An arginine offers a binder two kinds of surface: a charged tip that seeks hydrogen bonds or a carboxylate, and a greasy stem that can lie against nonpolar groups. This site on methylenetetrahydrofolate reductase from Leptospiraceae has several arginines, spread over loops and helices among hydrophobic and acidic residues. The problem is where to answer with charge and where with shape.

The target sequence is: MNQILLEVIPRDVQTLLSEVSFVKNNFSQISGINIPDLLRFETRSWVAASKIQNVFPNVIPHLRAIDFDLDHCGHIIEFLQKNSISSVVVIKGDPPTDMSQKVYPTTSIKLIKKLKKEMSSLKVYAAVDQYRSGIKDEFDYIEMKIDAGADGFLTQPFFDLRLIHIFTEKLRGKEVYIGISPVTNEKSQSYWESRNRAYFPRDFQLTMDWNVQFAKEVIDYCSKNHFNMYLMPIRIPLETYLRGIFK

The starting binder, a 126-residue nanobody, is: EVQLVESGGGLVQPGGSLRLSCAASGRTSGTDAMAWFRQAPGQEREFVAGILVGTGTTLYADSVRGRFTNSRDNSKNTLYLQMNSLRAEDTAVYYCAAVEELFPGTVGEAEFYDYWGQGTLVTVSS

No binder here has been made or assayed, and all structures and binding effects are computed. Numbering runs sequentially along each chain, without an antibody scheme.

Initially, the binder's CDR1 meets target Arg11 and Arg40. CDR2 lies along target residues 40–42 and 97–98, while CDR3 reaches the helical stretch around target Tyr191 and the loop bearing Ile234 and Arg235. Each step alters the binder and is compared with the reference, the best design so far.

The first step, p.Tyr113Trp in CDR3, brings a large predicted loss. Binder Tyr113 hydrogen-bonds to target Lys187 through its backbone, which tryptophan also has, yet the variant cannot be placed reliably. The contacts do not explain this, and the starting design stays the reference.

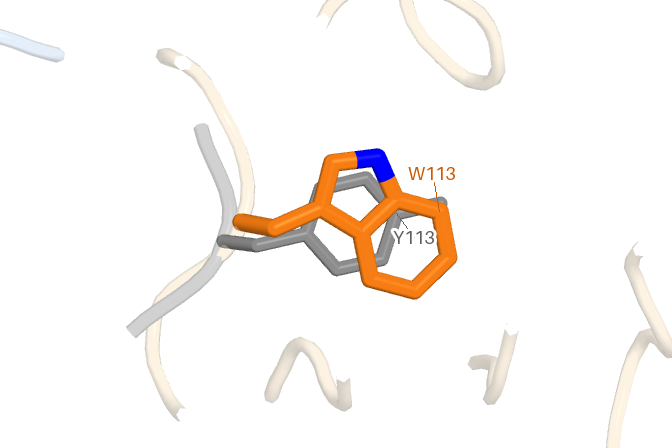
The site of p.Tyr113Trp, with the old side chain gray and the new one orange; target residues, blue in these close-ups, are too distant to appear. Throughout, dashed lines are the polar contacts of just the one model drawn; some don't hold up in repeat predictions, and the text doesn't count them.

With p.Asp32Asn in CDR1, the predicted loss is large. The aspartate forms salt bridges with target Arg11 and Arg40, whereas the asparagine variant has no dependable binding geometry. Because the two side chains are nearly the same shape, the missing charge is the likely cause, and the aspartate stays.

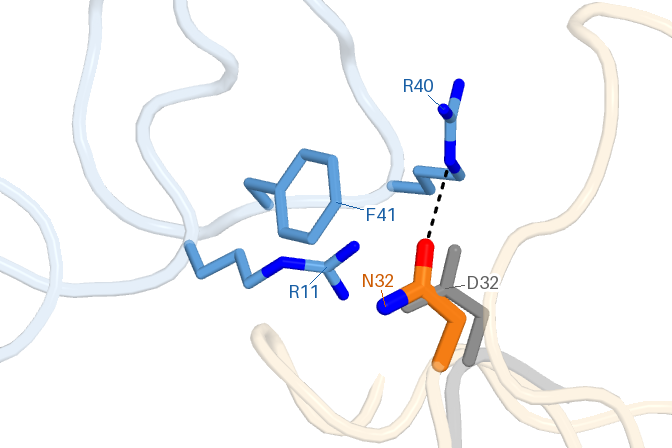
Substitution p.Asp32Asn beside target Arg11, Arg40 and Phe41.

In CDR3, p.Gly108Phe + p.Glu109Asp yields a predicted gain and becomes the reference. The glycine had no lasting contact, but the new ring rests against target Thr97, which binder Leu59 releases. The shorter acid at 109 gives up the salt bridge to target Arg195. Added nonpolar contact may outweigh that cost, though neither substitution is tested alone.

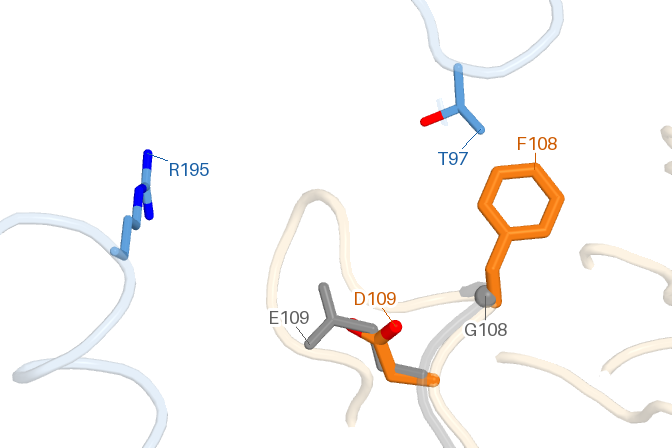
Substitutions p.Gly108Phe + p.Glu109Asp with target Thr97 and Arg195.

A large predicted loss follows p.Leu52His + p.Pro104Tyr. In CDR2, histidine leans on target Arg40 as leucine did. In CDR3, tyrosine trades proline's contact with target Tyr191 for a backbone hydrogen bond to it, and touches target Leu38. Binder Glu101 gains a salt bridge to target Arg11, while binder Asp32 stops nestling against Arg40. These exchanges do not readily account for so large a drop, and the pair is dropped.

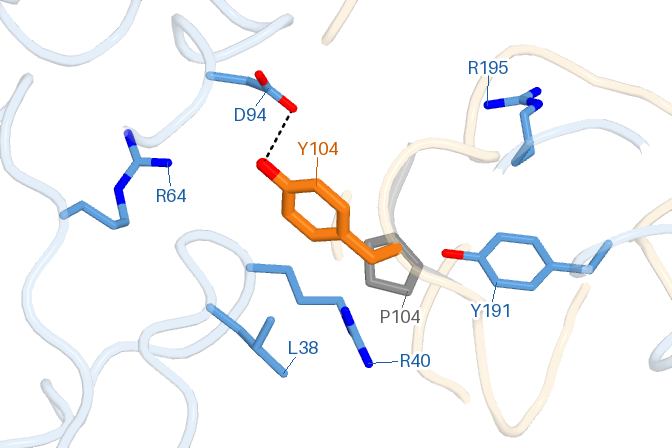
Substitution p.Pro104Tyr among target residues including Leu38, Arg40 and Tyr191.

The combination p.Gly54Asp + p.Phe103Leu + p.Phe112Leu gives a large predicted loss and is set aside. In the reference, Phe103 fits among target Ser188, Tyr191, Ile234 and Arg235, Phe112 also meets Tyr191, and Gly54 grazes target Arg40 and Glu42. No trustworthy complex emerges for the variant. Leucines may cover too little surface, or the new acid may repel Glu42.

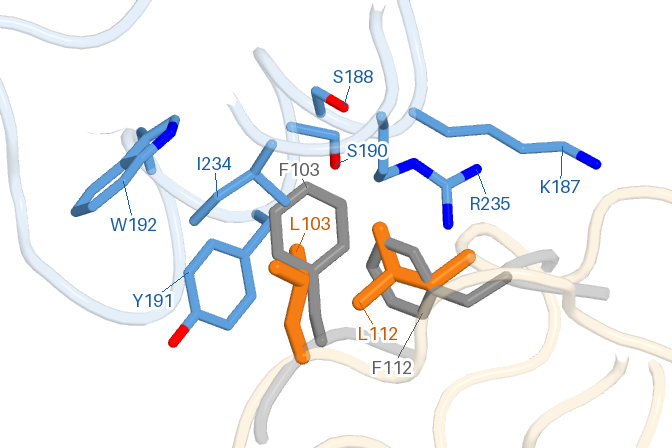
Substitutions p.Phe103Leu + p.Phe112Leu with target residues including Ser188, Tyr191, Ile234 and Arg235.

On its own, p.Glu101Leu in CDR3 produces a predicted loss. Leucine keeps the contact with target Ile234 and Arg235 and the hydrogen bond made by its own backbone. It cannot replace the bond from glutamate's side chain to the Arg235 backbone, which plausibly matters in this setting. The reference is unchanged.

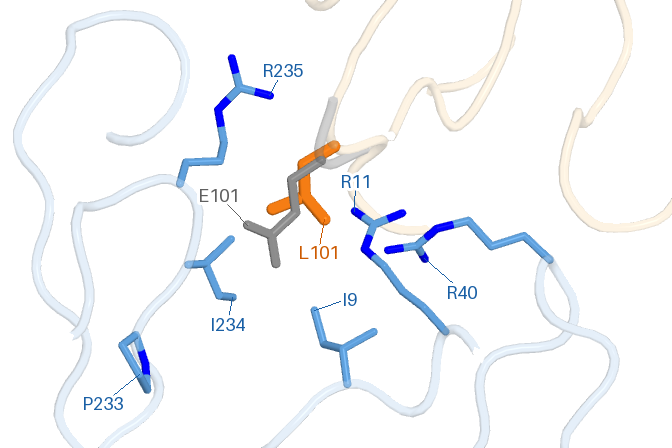
Substitution p.Glu101Leu near target Ile9, Arg11, Ile234 and Arg235.

For p.Thr55Phe + p.Thr106Ile, the result is a large predicted loss. The CDR2 threonine lies against target Arg40, Phe41 and Glu42, and the CDR3 threonine against target Tyr191. The variant's position is too uncertain to assign contacts. Either larger, hydroxyl-free replacement could disturb a close fit, so both threonines remain.

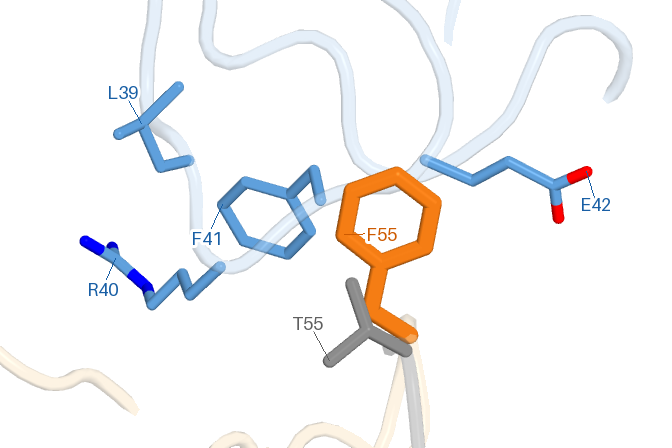
Substitution p.Thr55Phe beside target Leu39, Arg40, Phe41 and Glu42.

Introducing p.Gly30Arg + p.Leu102Arg leads to a large predicted loss and is not carried forward. Gly30 in CDR1 only brushes target Arg11, while Leu102 in CDR3 rests on target Arg40 and hydrogen-bonds to it through the backbone. The variant finds no settled orientation. Repulsion between arginines is plausible, but cannot be pinned on either position here.

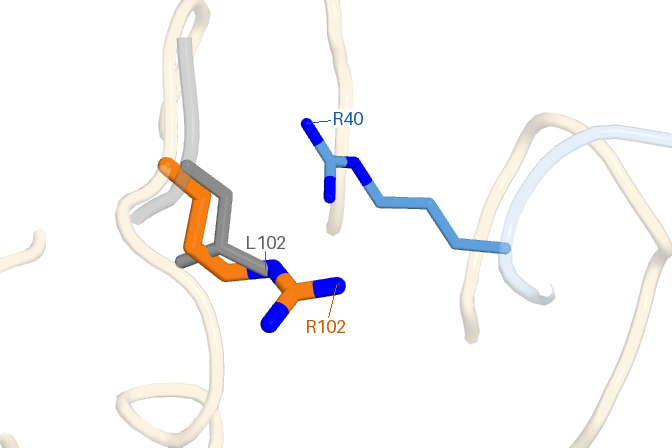
Substitution p.Leu102Arg next to target Arg40.

The added hydroxyl of p.Phe103Tyr comes with a predicted loss. The ring keeps its neighbours, reaches target Trp192 and hydrogen-bonds to target Ser188, while binder Glu101 picks up a salt bridge to target Arg11. More contacts need not mean a better design: burying the hydroxyl may cost more than its bond repays. Phenylalanine is retained.

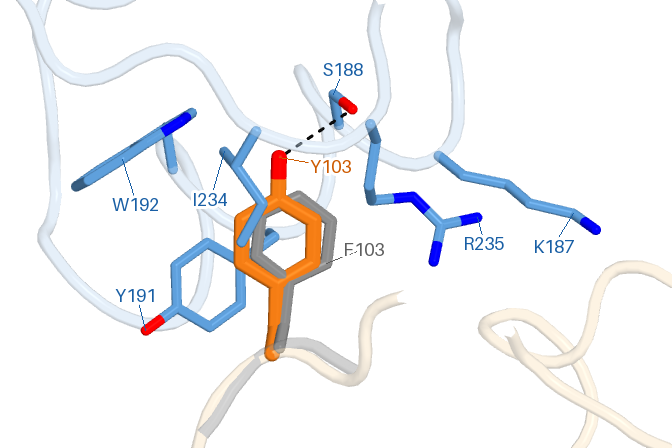
Substitution p.Phe103Tyr among target residues including Ser188, Tyr191, Trp192 and Ile234.

Next, p.Asp32Trp + p.Glu100Tyr causes a large predicted loss and is discarded. Asp32 had paired with target Arg11 and Arg40 and touched Phe41, whereas Glu100 in CDR3 only skimmed Arg11. No credible arrangement is found with the aromatic replacements. This agrees with a need for charge at 32, although bulk could also contribute.

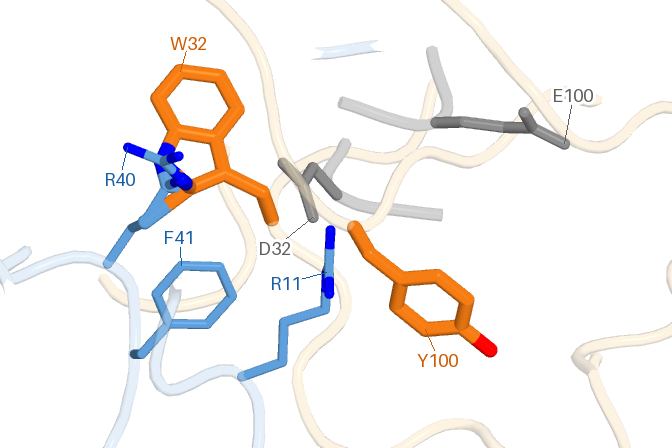
Substitutions p.Asp32Trp + p.Glu100Tyr with target Arg11, Arg40 and Phe41.

Exchanging neighbours in p.Leu102Phe + p.Phe103Ala also carries a large predicted loss, so the reference stands. The variant cannot be positioned with confidence. Alanine would probably leave a gap between target Tyr191 and Ile234, and a ring at 102 may fit target Arg40 less well than leucine.

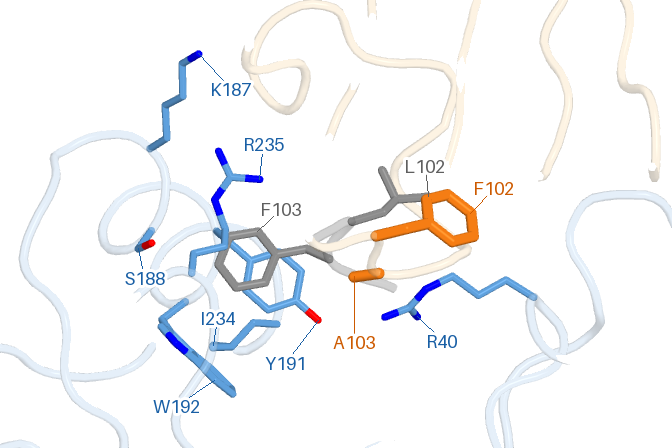
Substitutions p.Leu102Phe + p.Phe103Ala laid onto the earlier design's pose, with target residues including Arg40, Tyr191 and Ile234.

Across CDR1 and CDR2, p.Gly30Tyr + p.Gly54His + p.Thr57Gln amounts to a predicted loss. Tyrosine finds no steady partner, histidine meets target Phe41, and glutamine replaces threonine's contact with target Asp98 by hydrogen bonds to Asp98 and Ser100. These contacts leave the loss unexplained, and none of the substitutions is kept.

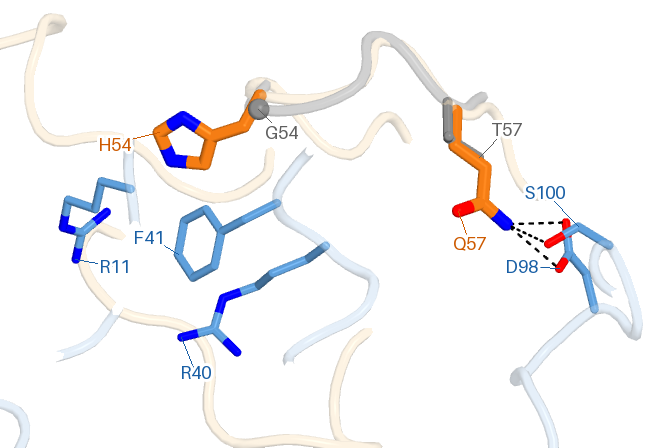
Substitutions p.Gly54His + p.Thr57Gln with target residues including Phe41, Asp98 and Ser100.

With p.Pro104Glu, the design makes a predicted gain and becomes the reference. Where proline lay against target Tyr191, glutamate hydrogen-bonds to it through the backbone and forms a salt bridge with target Arg40. Binder Leu59 also regains target Thr97. The earlier tyrosine at 104 made a backbone bond too, so the charge pairing is the likelier benefit, although that variant also differed at 52.

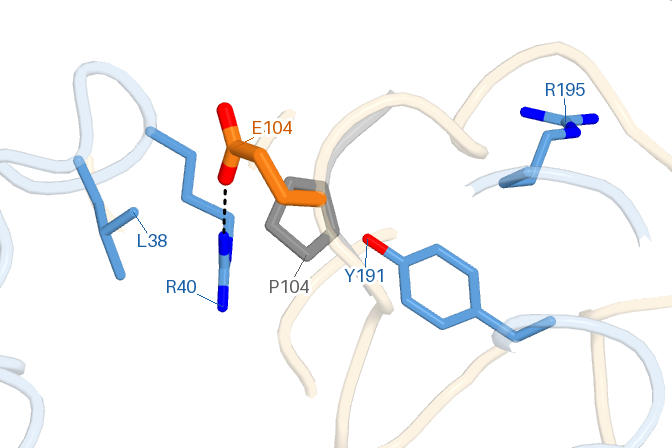
Substitution p.Pro104Glu with target Leu38, Arg40, Tyr191 and Arg195.

Together, p.Gly30Arg + p.Leu52Tyr + p.Glu101Leu deliver a predicted gain, and all are carried forward. Binder Arg30 lies along target Arg11 and bonds to it through the backbone, while a salt bridge to target Glu19 may offset the like charges. Tyr52 keeps the contact with target Arg40. Leu101 adds target Ile9 but surrenders glutamate's links to Arg11 and the Arg235 backbone. Binder Asp32 loses its Arg11 bridge, and binder Phe112 its backbone bond to Arg235. No single substitution can take the credit. Since leucine at 101 was unfavorable alone, its value may depend on its surroundings.

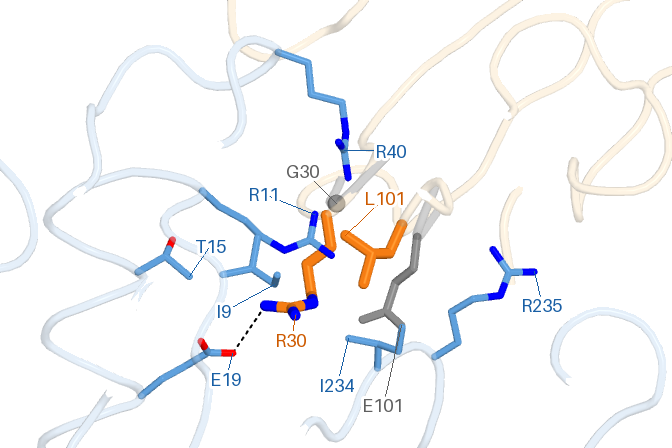
Substitutions p.Gly30Arg + p.Glu101Leu with target residues including Ile9, Arg11, Glu19 and Arg235.

Removing CDR3 acids with p.Glu100Leu + p.Asp114Asn results in a predicted loss and is not adopted. Leu100 preserves a backbone bond to target Arg11 and touches target residues 235–237. Asn114 trades salt bridges with target Lys187 and Arg235 for a hydrogen bond to the Arg235 backbone. The binder shifts, gaining contacts with target Thr15, Pro237 and Glu239 while CDR2 lets go of Phe41, Glu42 and Asp98. This suggests that the acids help set its orientation.

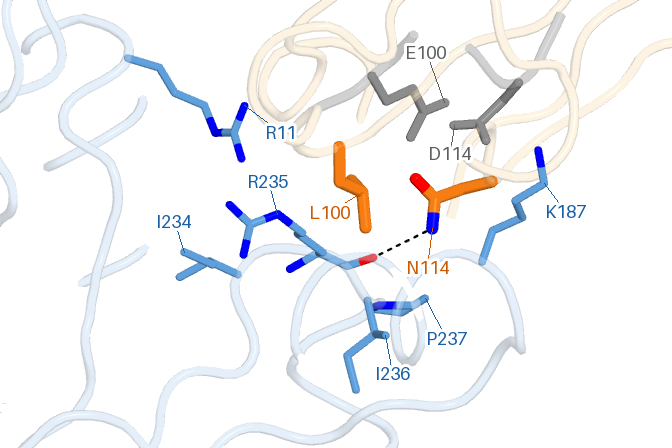
Substitutions p.Glu100Leu + p.Asp114Asn with target residues including Arg11, Lys187, Arg235 and Pro237.

A predicted loss accompanies p.Leu101Trp, so leucine stays. Tryptophan meets the same target residues, Ile9, Ile234 and Arg235, and keeps the backbone bond. Binder Asp32 recovers its bridge to target Arg11, but binder Arg30 no longer lies against that arginine. The larger ring may unsettle its neighbours without reaching new partners.

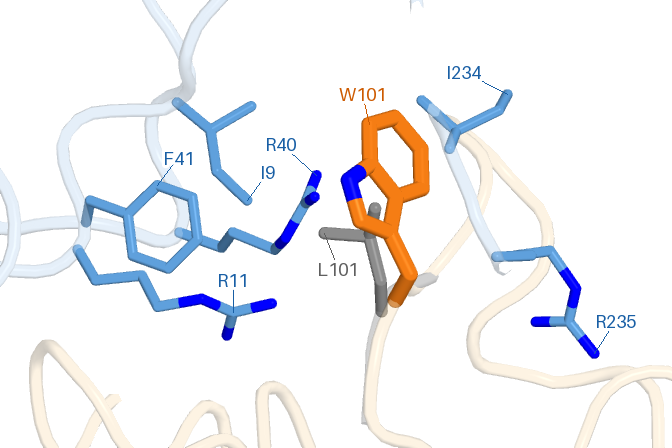
Substitution p.Leu101Trp among target residues including Ile9, Arg11, Ile234 and Arg235.

The set p.Phe103Tyr + p.Thr106Gly + p.Asp109Glu registers a predicted loss and is rejected. Tyr103 again bonds to target Ser188, but leaves Ile234 and touches Lys187. Glycine abandons target Tyr191, and Glu109 lacks the salt bridge to target Arg195 that Asp109 makes in the current reference. Backbone bonds to Arg195 and Lys187 pass to other CDR3 residues, and binder Leu59 loses target Thr97. Any of these changes could contribute.

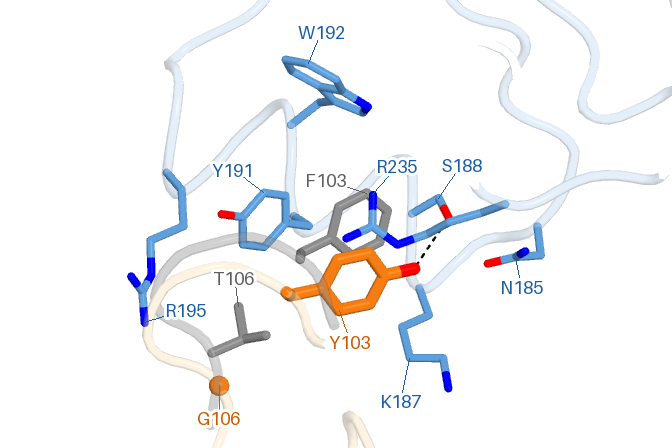
Substitutions p.Phe103Tyr + p.Thr106Gly with target residues including Lys187, Ser188, Tyr191 and Arg195.

The best design overall carries p.Gly30Arg + p.Leu52Tyr + p.Glu101Leu + p.Pro104Glu + p.Gly108Phe + p.Glu109Asp. It represents a large predicted gain over the start, with moderate confidence in the modelled interface.

Its sequence is: EVQLVESGGGLVQPGGSLRLSCAASGRTSRTDAMAWFRQAPGQEREFVAGIYVGTGTTLYADSVRGRFTNSRDNSKNTLYLQMNSLRAEDTAVYYCAAVELLFEGTVFDAEFYDYWGQGTLVTVSS

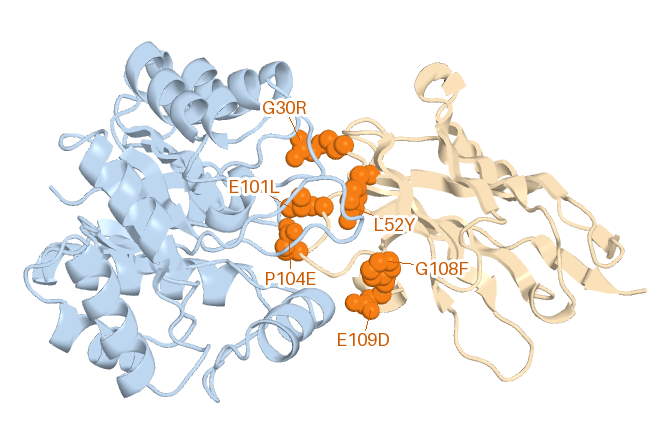
The final complex, with the target pale blue, the binder pale orange and the side chains that differ from the start as orange spheres.

For this target, the predictions favor well-placed acids around a nonpolar CDR3 centre. Binder Asp32 and Glu104 pair with target Arg40, and these have the clearest support from single substitutions. Asp114 pairs with target Lys187 and Arg235, and Asp109 with Arg195. At the centre, the predictions prefer phenylalanine at binder position 103, between target Tyr191 and Ile234, with Leu102 against Arg40 and both Thr106 and Phe112 against Tyr191. Position 101 takes leucine better than tryptophan, though leucine is favored over glutamate only in combination. Arg30 near target Glu19, Tyr52 on Arg40 and Phe108 on Thr97 likewise have support only as parts of groups.

The predictions argue against neutralizing binder position 32, adding a hydroxyl at 103 or placing tryptophan at 101 or 113. Combinations that shrink the phenylalanines at 103 and 112, replace Leu102, enlarge Thr55 and Thr106, or neutralize 100 and 114 are also disfavored, even where new contacts appear.